Side-chain edits to a minibinder against an RlpA-like double-psi beta-barrel protein

Target, an RlpA-like protein double-psi beta-barrel domain-containing protein (possibly a single domain of it): MRLTRWSGVVAAAVIGLAFGTGTAHADIPIGKSMSGKATYYNDKGYGACGTLIDASSQDLVAVSPAWWTSANPNNDPLCKGISVQVTYQGKTIKVPVRDKCLSCDATHIDLSQTAFLKFAPLNVGVINGITWKFVK

Starting binder, 76 residues: QNEEDLSEEQREQNERLYENMIRQMKRIIGGSDIDSEEERERIKREIYEIFTEEYKDDPEARERALEMLEEVMAEQ

Structure prediction before any mutation:
Amino acid sequence: MRLTRWSGVVAAAVIGLAFGTGTAHADIPIGKSMSGKATYYNDKGYGACGTLIDASSQDLVAVSPAWWTSANPNNDPLCKGISVQVTYQGKTIKVPVRDKCLSCDATHIDLSQTAFLKFAPLNVGVINGITWKFVK
Amino acid sequence: QNEEDLSEEQREQNERLYENMIRQMKRIIGGSDIDSEEERERIKREIYEIFTEEYKDDPEARERALEMLEEVMAEQ
Repeated sequence: MRLTRWSGVVAAAVIGLAFGTGTAHADIPIGKSMSGKATYYNDKGYGACGTLIDASSQDLVAVSPAWWTSANPNNDPLCKGISVQVTYQGKTIKVPVRDKCLSCDATHIDLSQTAFLKFAPLNVGVINGITWKFVK
Repeated sequence: QNEEDLSEEQREQNERLYENMIRQMKRIIGGSDIDSEEERERIKREIYEIFTEEYKDDPEARERALEMLEEVMAEQ
């Protein structure tokens, strides 16, 4: 019988540190691997975090509305130092979340053109079978 | 500190949000070849549904987005 996997209840001793504030906010699933597809875009303008972006020259990513939780996107947790780590065919990159992809389902990410080019030529258009996760 | 100072950052944030809405609409449109009134109405309905759902809990932002959709479509 394995005693290690699910007997870790005694290790939850960090309650006295920061957990007492409660979790009133939706949490971004940091470190949770997801499977999906990537597309690209290359426009410029103000992104969903309220900062000027240029997807033709800056590595960044737009993610589905499913992950955005604030009516004011400038205060959204996604805009506070969150990146996406993307793996395709053994190659991994990390790109900051700077935008929202209104036409994307939850596991579809829209990479900036420069980020997409690290995986495939632009005429591919869509790369299926990526894995990705939110990271700090 | 007066009222204008307190709302300056919020006004800028709102302007950036509205510019983002227009950019998002144009990105959805840019994938279409609008060569008929039927196609124009189809893409307009697609954008309408996306923005209505996105701002379902913010009636003011939703009304603003739908006003901008009319303007963006008129420019196409």

The site combines acidic target residues (Asp43, Asp99), aromatic rings (Tyr41, Tyr46), accessible backbone, and a patch formed by Lys100 and Leu102. Binder helix 1 sets Arg16, Glu19 and Asn20 against target Tyr46 and directs Arg23 and Arg27 toward the acidic residues, while its Gln24 reaches target Asp99, Lys100 and Leu102. Binder helix 2 covers target Leu102 with Ile50, Phe51 and Glu54.

All structures and binding effects described here are computed, and none has been checked by experiment. Each round edits the incumbent, meaning the best design so far, and is compared with it.

Round 1. Arg16→Asp ranks far worse than the starting design. The arginine lies against target Tyr46 and Gly50 and hydrogen-bonds to the Gly50 backbone, whereas aspartate keeps only the Tyr46 contact. The binder shifts, and its Glu19, Arg23 and Gln24 lose contacts too. A short acidic side chain probably cannot span this surface.

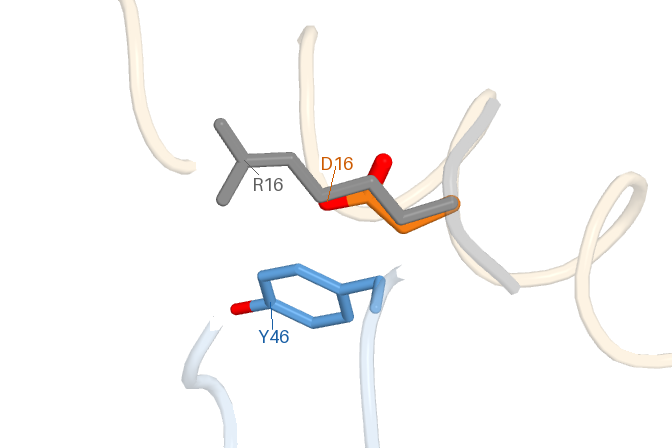
Arg16→Asp beside target Tyr46, with the old side chain in gray, the new one in orange and the target in blue. These views use one predicted model apiece and draw its polar contacts as dashes; only those that persist from model to model count as bonds in the text.

Round 2. Glu54→Lys greatly reduces predicted binding. The glutamate rests on target Lys100 and Leu102 and forms a salt bridge with Lys100. The variant cannot be placed reliably on the target, plausibly because the edit brings two positive charges together.

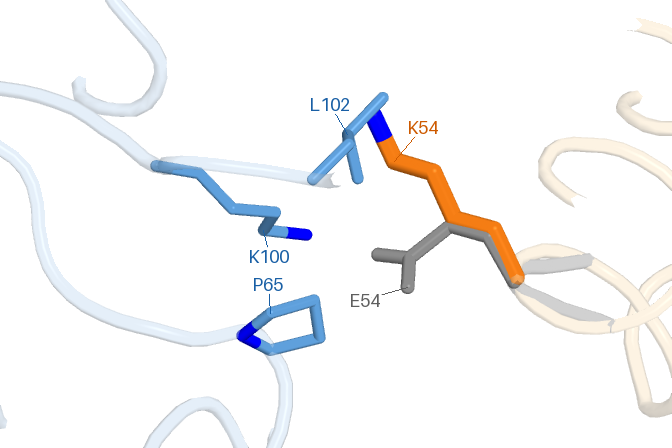
Glu54→Lys with target Pro65, Lys100 and Leu102.

Round 3. Arg23→Gln leaves predicted binding essentially unchanged and is not kept. The arginine forms salt bridges with target Asp43 and Asp99 and a hydrogen bond to the Tyr46 backbone. Glutamine, in a shifted pose, only touches target Gly45, so these polar interactions appear less necessary than they look.

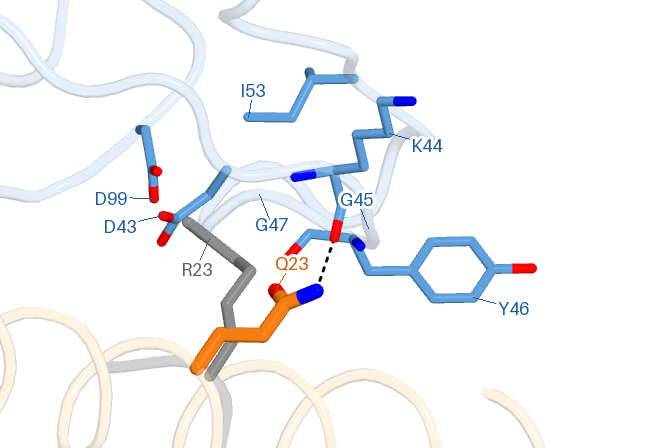
Arg23→Gln with target Asp43, Gly45, Tyr46 and Asp99.

Round 4. Leu17→Ile ranks about the same, and the starting design remains the incumbent. This helix 1 leucine has no consistent partner. With isoleucine the pose shifts, the new side chain meets target Asn72, and binder Glu54 reaches target Ala71, all without evident benefit.

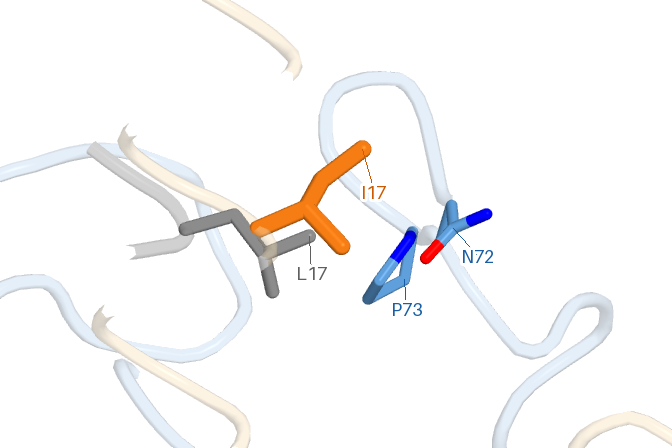
Leu17→Ile near target Asn72 and Pro73.

Round 5. Glu19→Gln/Asp33→Ser/Ile50→Lys/Asp58→Asn improves predicted binding, and all four edits pass into the new incumbent. Binder Asn58, in a loop, gains a hydrogen bond to the target Ala71 backbone. Gln19 stays on target Tyr46, Ser33 still lacks a stable contact, and Lys50 only grazes target Leu102, where isoleucine was packed. As the pose shifts, binder Asn20 meets target Gly47, and binder Arg27 pairs with target Asp110 instead of Asp99. The new hydrogen bond may help, as may shedding negative charge opposite a partly acidic site, but no edit can be credited individually.

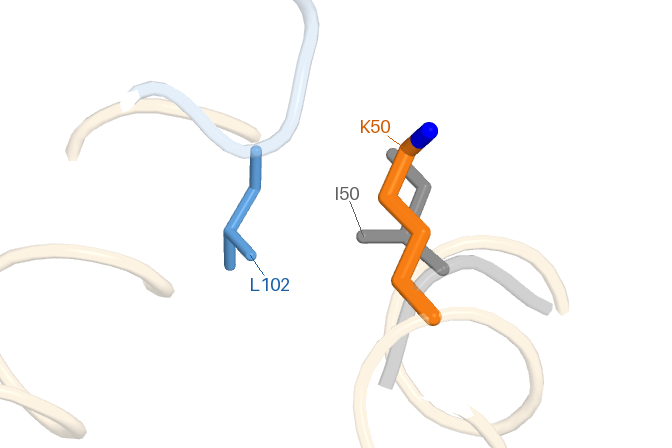
Ile50→Lys beside target Leu102.

Round 6. Arg16→Asn/Gln19→Glu/Glu54→Lys/Asp57→Asn ranks far worse than the new incumbent. No dependable model of the complex results. The set shortens the side chain lying on target Tyr46 and Gly50, restores an acid beside Tyr46 and alters a marginal loop contact with target Ala71. It also repeats the lysine of round 2, which alone might account for the loss.

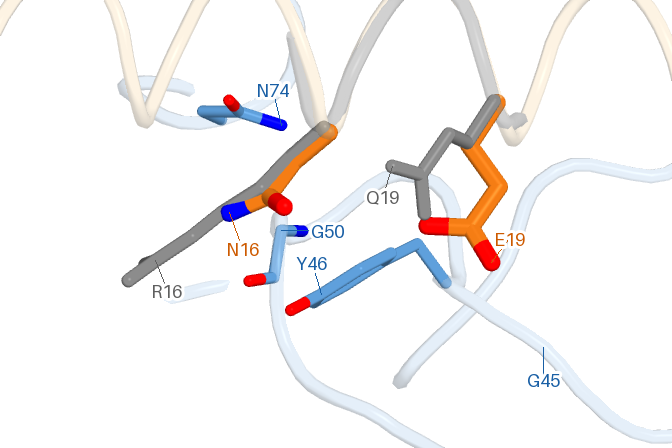
Arg16→Asn/Gln19→Glu with target Gly45, Tyr46, Gly50 and Asn74.

Round 7. With Arg27→Leu, predicted affinity decreases sharply. The arginine lies against target Tyr41 and Asp43 and forms a salt bridge with Asp110, and without it the binding pose becomes uncertain. Leucine offers hydrophobic surface but probably lacks the reach and charge that this acidic region favors.

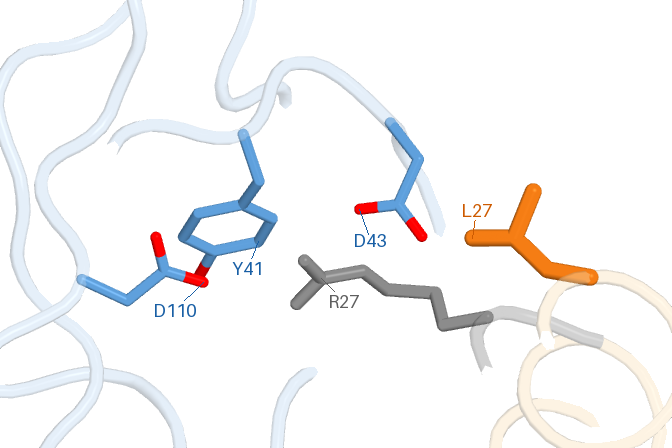
Arg27→Leu with target Tyr41, Asp43 and Asp110.

Round 8. Tyr55→Arg strongly reduces predicted binding. The helix 2 tyrosine only brushes target Ala71 and Pro73, and arginine finds no lasting partner. The binder moves, losing the contact of its Glu54 with target Leu102 and the hydrogen bond from its Asn58 to target Ala71. The ring may therefore help position its neighbors.

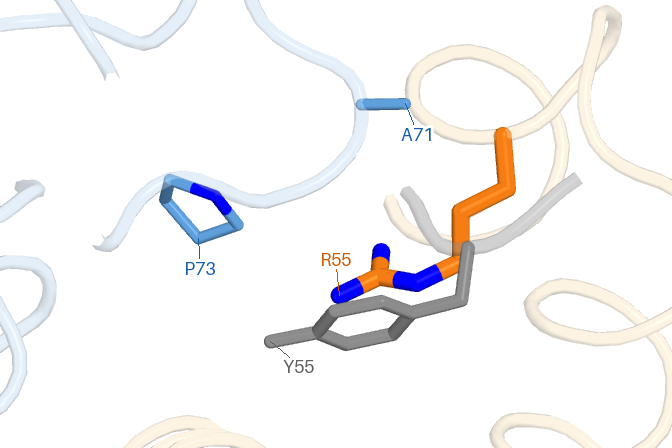
Tyr55→Arg near target Ala71 and Pro73.

Round 9. Gln10→Val/Arg16→Asn/Leu17→Lys/Lys50→Phe ranks far worse. In the incumbent, Gln10 and Lys50 make only glancing contacts, with target Asn72 and Leu102 respectively, while Leu17 rests on target Pro73. The variant has no reliable pose. Losing the binder's Arg16 contacts and placing a charge against the proline are both possible causes.

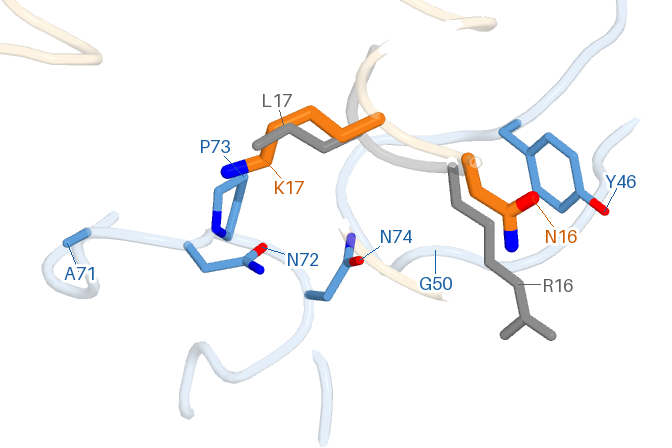
Arg16→Asn/Leu17→Lys with target Tyr46, Gly50, Asn72 and Pro73.

Round 10. Leu17→Tyr causes a large decrease in predicted affinity. Either side chain sits on target Pro73. Elsewhere, binder Arg27 regains its salt bridge with target Asp99, but binder Asn58 loses its hydrogen bond to target Ala71. Since isoleucine is tolerated in the starting design, the larger ring may disturb the fit along this target loop.

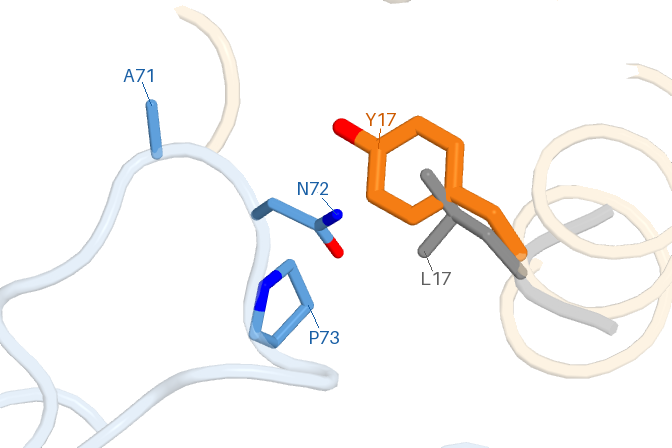
Leu17→Tyr with target Ala71, Asn72 and Pro73.

Round 11. Arg23→Tyr ranks far below the incumbent. Tyrosine contacts target Asp43, Lys44 and Gly45 and hydrogen-bonds to Asp99, giving up the arginine's salt bridges and backbone hydrogen bond. Binder Arg27, Glu54 and Asp57 all gain interactions, so the contacts do not readily explain the result. Glutamine loses the same salt bridges without penalty in round 3, which suggests that the bulky ring itself is unfavorable.

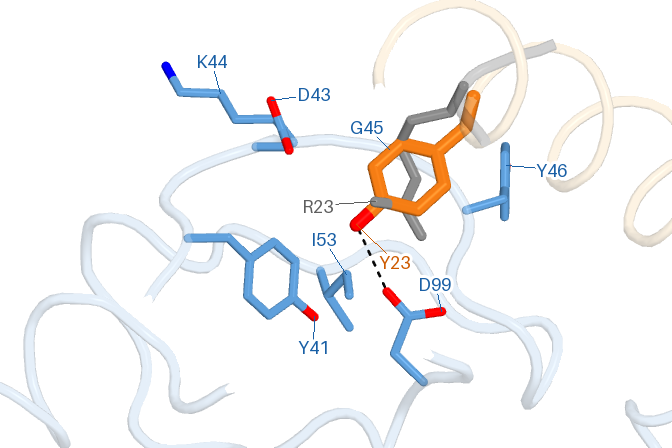
Arg23→Tyr with target Asp43, Lys44, Gly45 and Asp99.

Round 12. For Asn14→Gln/Arg16→His/Leu17→Tyr/Arg27→Gly, predicted binding is greatly reduced. Binder Asn14 only skims target Asn72, but the other edits fall at positions already sensitive to single changes. Glycine removes the salt bridge to target Asp110 and may also loosen helix 1. The modeled complex is too uncertain to show new contacts.

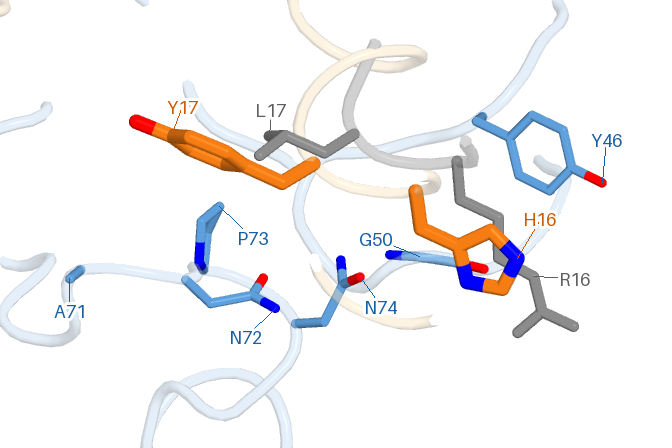
Arg16→His/Leu17→Tyr with target Tyr46, Gly50, Asn72 and Pro73.

Round 13. Asn20→Val/Gln24→Asp/Arg27→Gln/Tyr55→Arg ranks far worse. In the incumbent, Asn20 and Gln24 hydrogen-bond to the target backbone at Tyr46 and Lys100, respectively. Neither replacement side chain can donate such a bond, and the edits at 24 and 27 make the helix more negative opposite acidic target residues. The set also repeats the edit of round 8. No trustworthy pose emerges, and the effects cannot be separated.

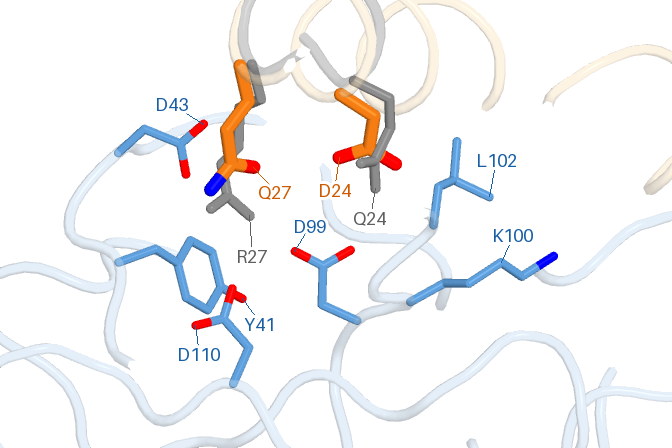
Gln24→Asp/Arg27→Gln with target Tyr41, Asp99, Lys100, Leu102 and Asp110.

Round 14. Predicted affinity decreases steeply with Leu17→Gln/Arg27→Gly/Lys50→Glu/Phe51→Met. The edits put a polar group where leucine meets target Pro73, delete the side chain paired with target Asp110, and bring an acid and a flexible methionine to the surface facing target Leu102. The binder's placement is unresolved. Given round 7, losing its Arg27 may be sufficient.

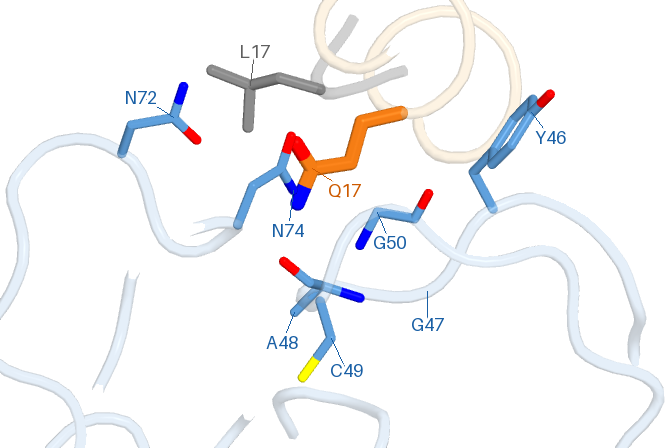
Leu17→Gln with target Tyr46, Gly50, Asn72 and Asn74.

Round 15. Arg16→Tyr/Leu17→His/Arg23→Thr/Gln24→Tyr greatly reduces predicted binding. Helix 1 loses the arginines on either side of target Tyr46, the leucine on target Pro73 and the amide bonded to the target Lys100 backbone. Three new rings may crowd this face, although the predicted pose is too doubtful to confirm it.

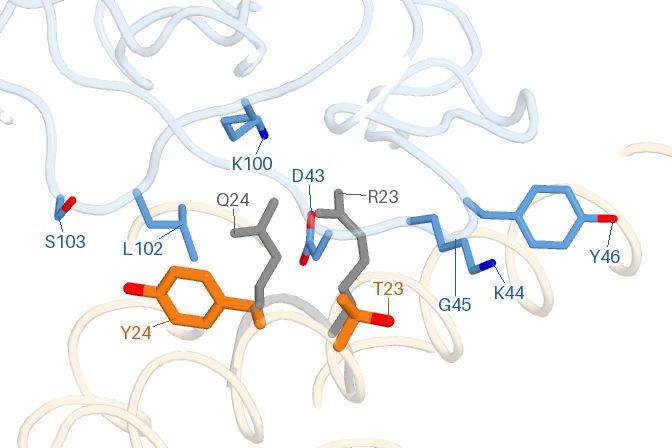
Arg23→Thr/Gln24→Tyr with target Asp43, Tyr46, Lys100 and Leu102.

Round 16. Asn20→Ala/Arg27→Lys/Phe51→Tyr/Glu54→Gln ranks far worse. Much of the interface survives: binder Lys27 forms salt bridges with target Asp43 and Asp110, and binder Tyr51 stays on target Leu102, now joined by binder Ile28. However, Ala20 touches target Tyr46 without the backbone hydrogen bond, and Gln54 leaves target Lys100 and Leu102 to bond with the target Trp68 backbone. Either loss could contribute, but neither is tested alone.

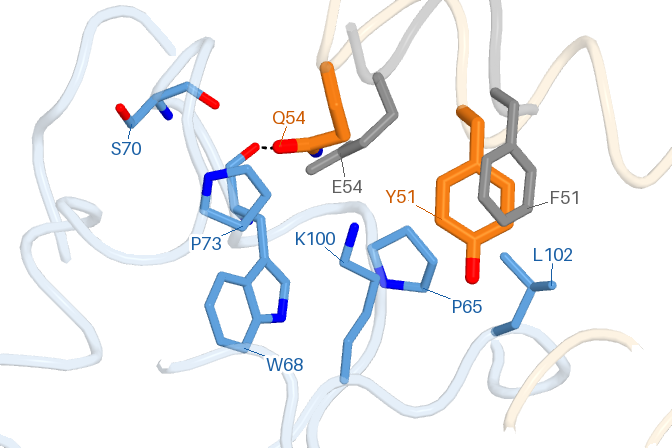
Phe51→Tyr/Glu54→Gln with target Pro65, Trp68, Lys100 and Leu102.

Round 17. Glu54→Ala increases predicted affinity and is carried forward. The salt bridge to target Lys100 disappears, but alanine keeps the Leu102 contact, adds one with target Pro65 and hydrogen-bonds to Lys100 through its own backbone. Binder Tyr55 and Asp57 settle onto target Leu102 and Ala71, respectively. A small side chain seems to let helix 2 sit closer. The penalty in round 2 thus more likely reflects lysine's charge or length than the missing salt bridge.

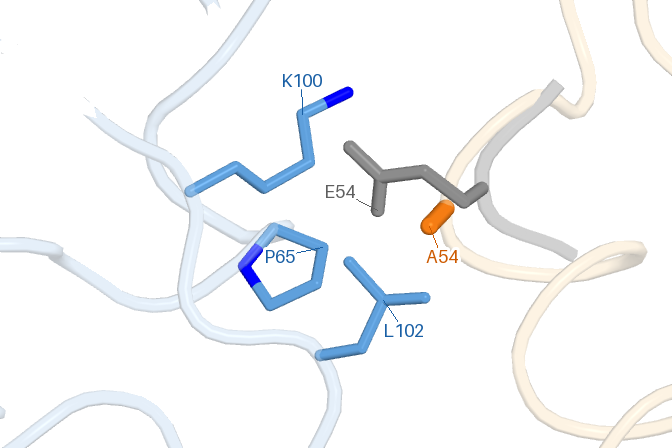
Glu54→Ala with target Pro65, Lys100 and Leu102.

Round 18. Glu46→Tyr ranks worse than the new incumbent. This glutamate of binder helix 2 has no persistent target contact, and tyrosine makes only a faint one with target Ser103. Binder Tyr55 gains target Pro73, but binder Lys50 leaves target Leu102, and binder Ala54 loses its contact with target Pro65 and its hydrogen bond to Lys100. The ring may unsettle the seating of the helix.

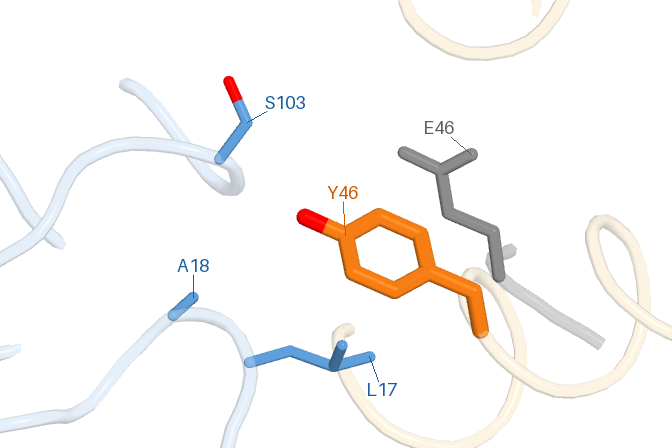
Binder Glu46→Tyr with target Leu17, Ala18 and Ser103.

Round 19. With Arg16→Glu/Gln24→Arg/Ala54→Glu/Lys56→Pro, predicted binding is much reduced. The set puts an acid against target Tyr46, introduces a long cation near target Lys100 and Leu102, and reverses round 17. Binder Lys56 has no regular target partner, though proline could reshape its loop. The complex cannot be modeled with confidence, so these explanations remain tentative.

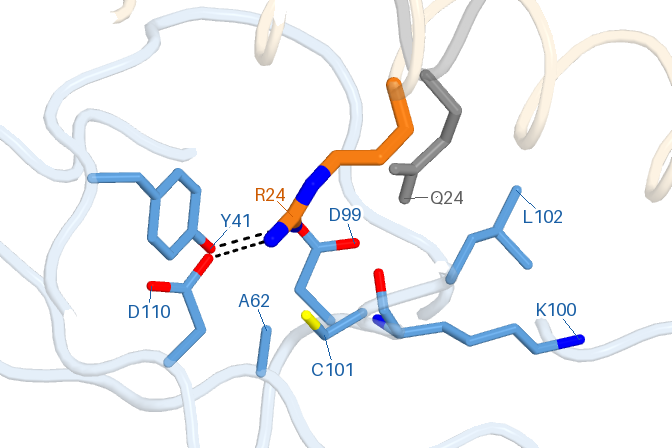
Gln24→Arg with target Tyr41, Asp99, Lys100, Leu102 and Asp110.

The best design is that of round 17, carrying Glu19→Gln/Asp33→Ser/Ile50→Lys/Glu54→Ala/Asp58→Asn. It ranks far better than the start, and its interface is predicted with confidence.

Final binder: QNEEDLSEEQREQNERLYQNMIRQMKRIIGGSSIDSEEERERIKREIYEKFTEAYKDNPEARERALEMLEEVMAEQ

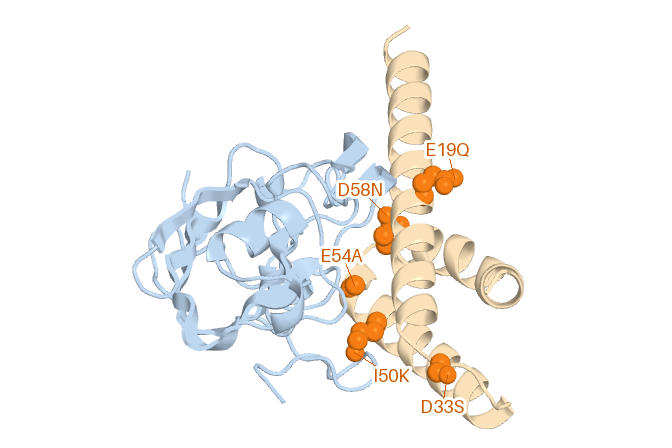
The final complex, with the target in pale blue, the binder in pale orange and the side chains that differ from the start as orange spheres.

On binder helix 1, the predictions favor arginine at 16, lying across target Tyr46 and Gly50, and arginine at 27, against target Tyr41 and paired with Asp110. Position 17 accepts leucine or isoleucine and position 23 arginine or glutamine, at least in the starting design. The amides of binder Asn20 and Gln24 bond to the target backbone and appear worth keeping, although neither is edited alone.

On helix 2 and the following loop, the predictions favor a small residue, alanine, at 54, with binder Lys50, Phe51 and Tyr55 gathered around target Leu102. Binder Asn58 bonded to target Ala71 and a less negative overall charge are supported only as parts of a combined change. The predictions argue against aspartate at 16, tyrosine at 17, 23 or 46, leucine at 27, lysine at 54 and arginine at 55. Overall, they appear to reward close fit and backbone hydrogen bonds more consistently than additional salt bridges or larger side chains.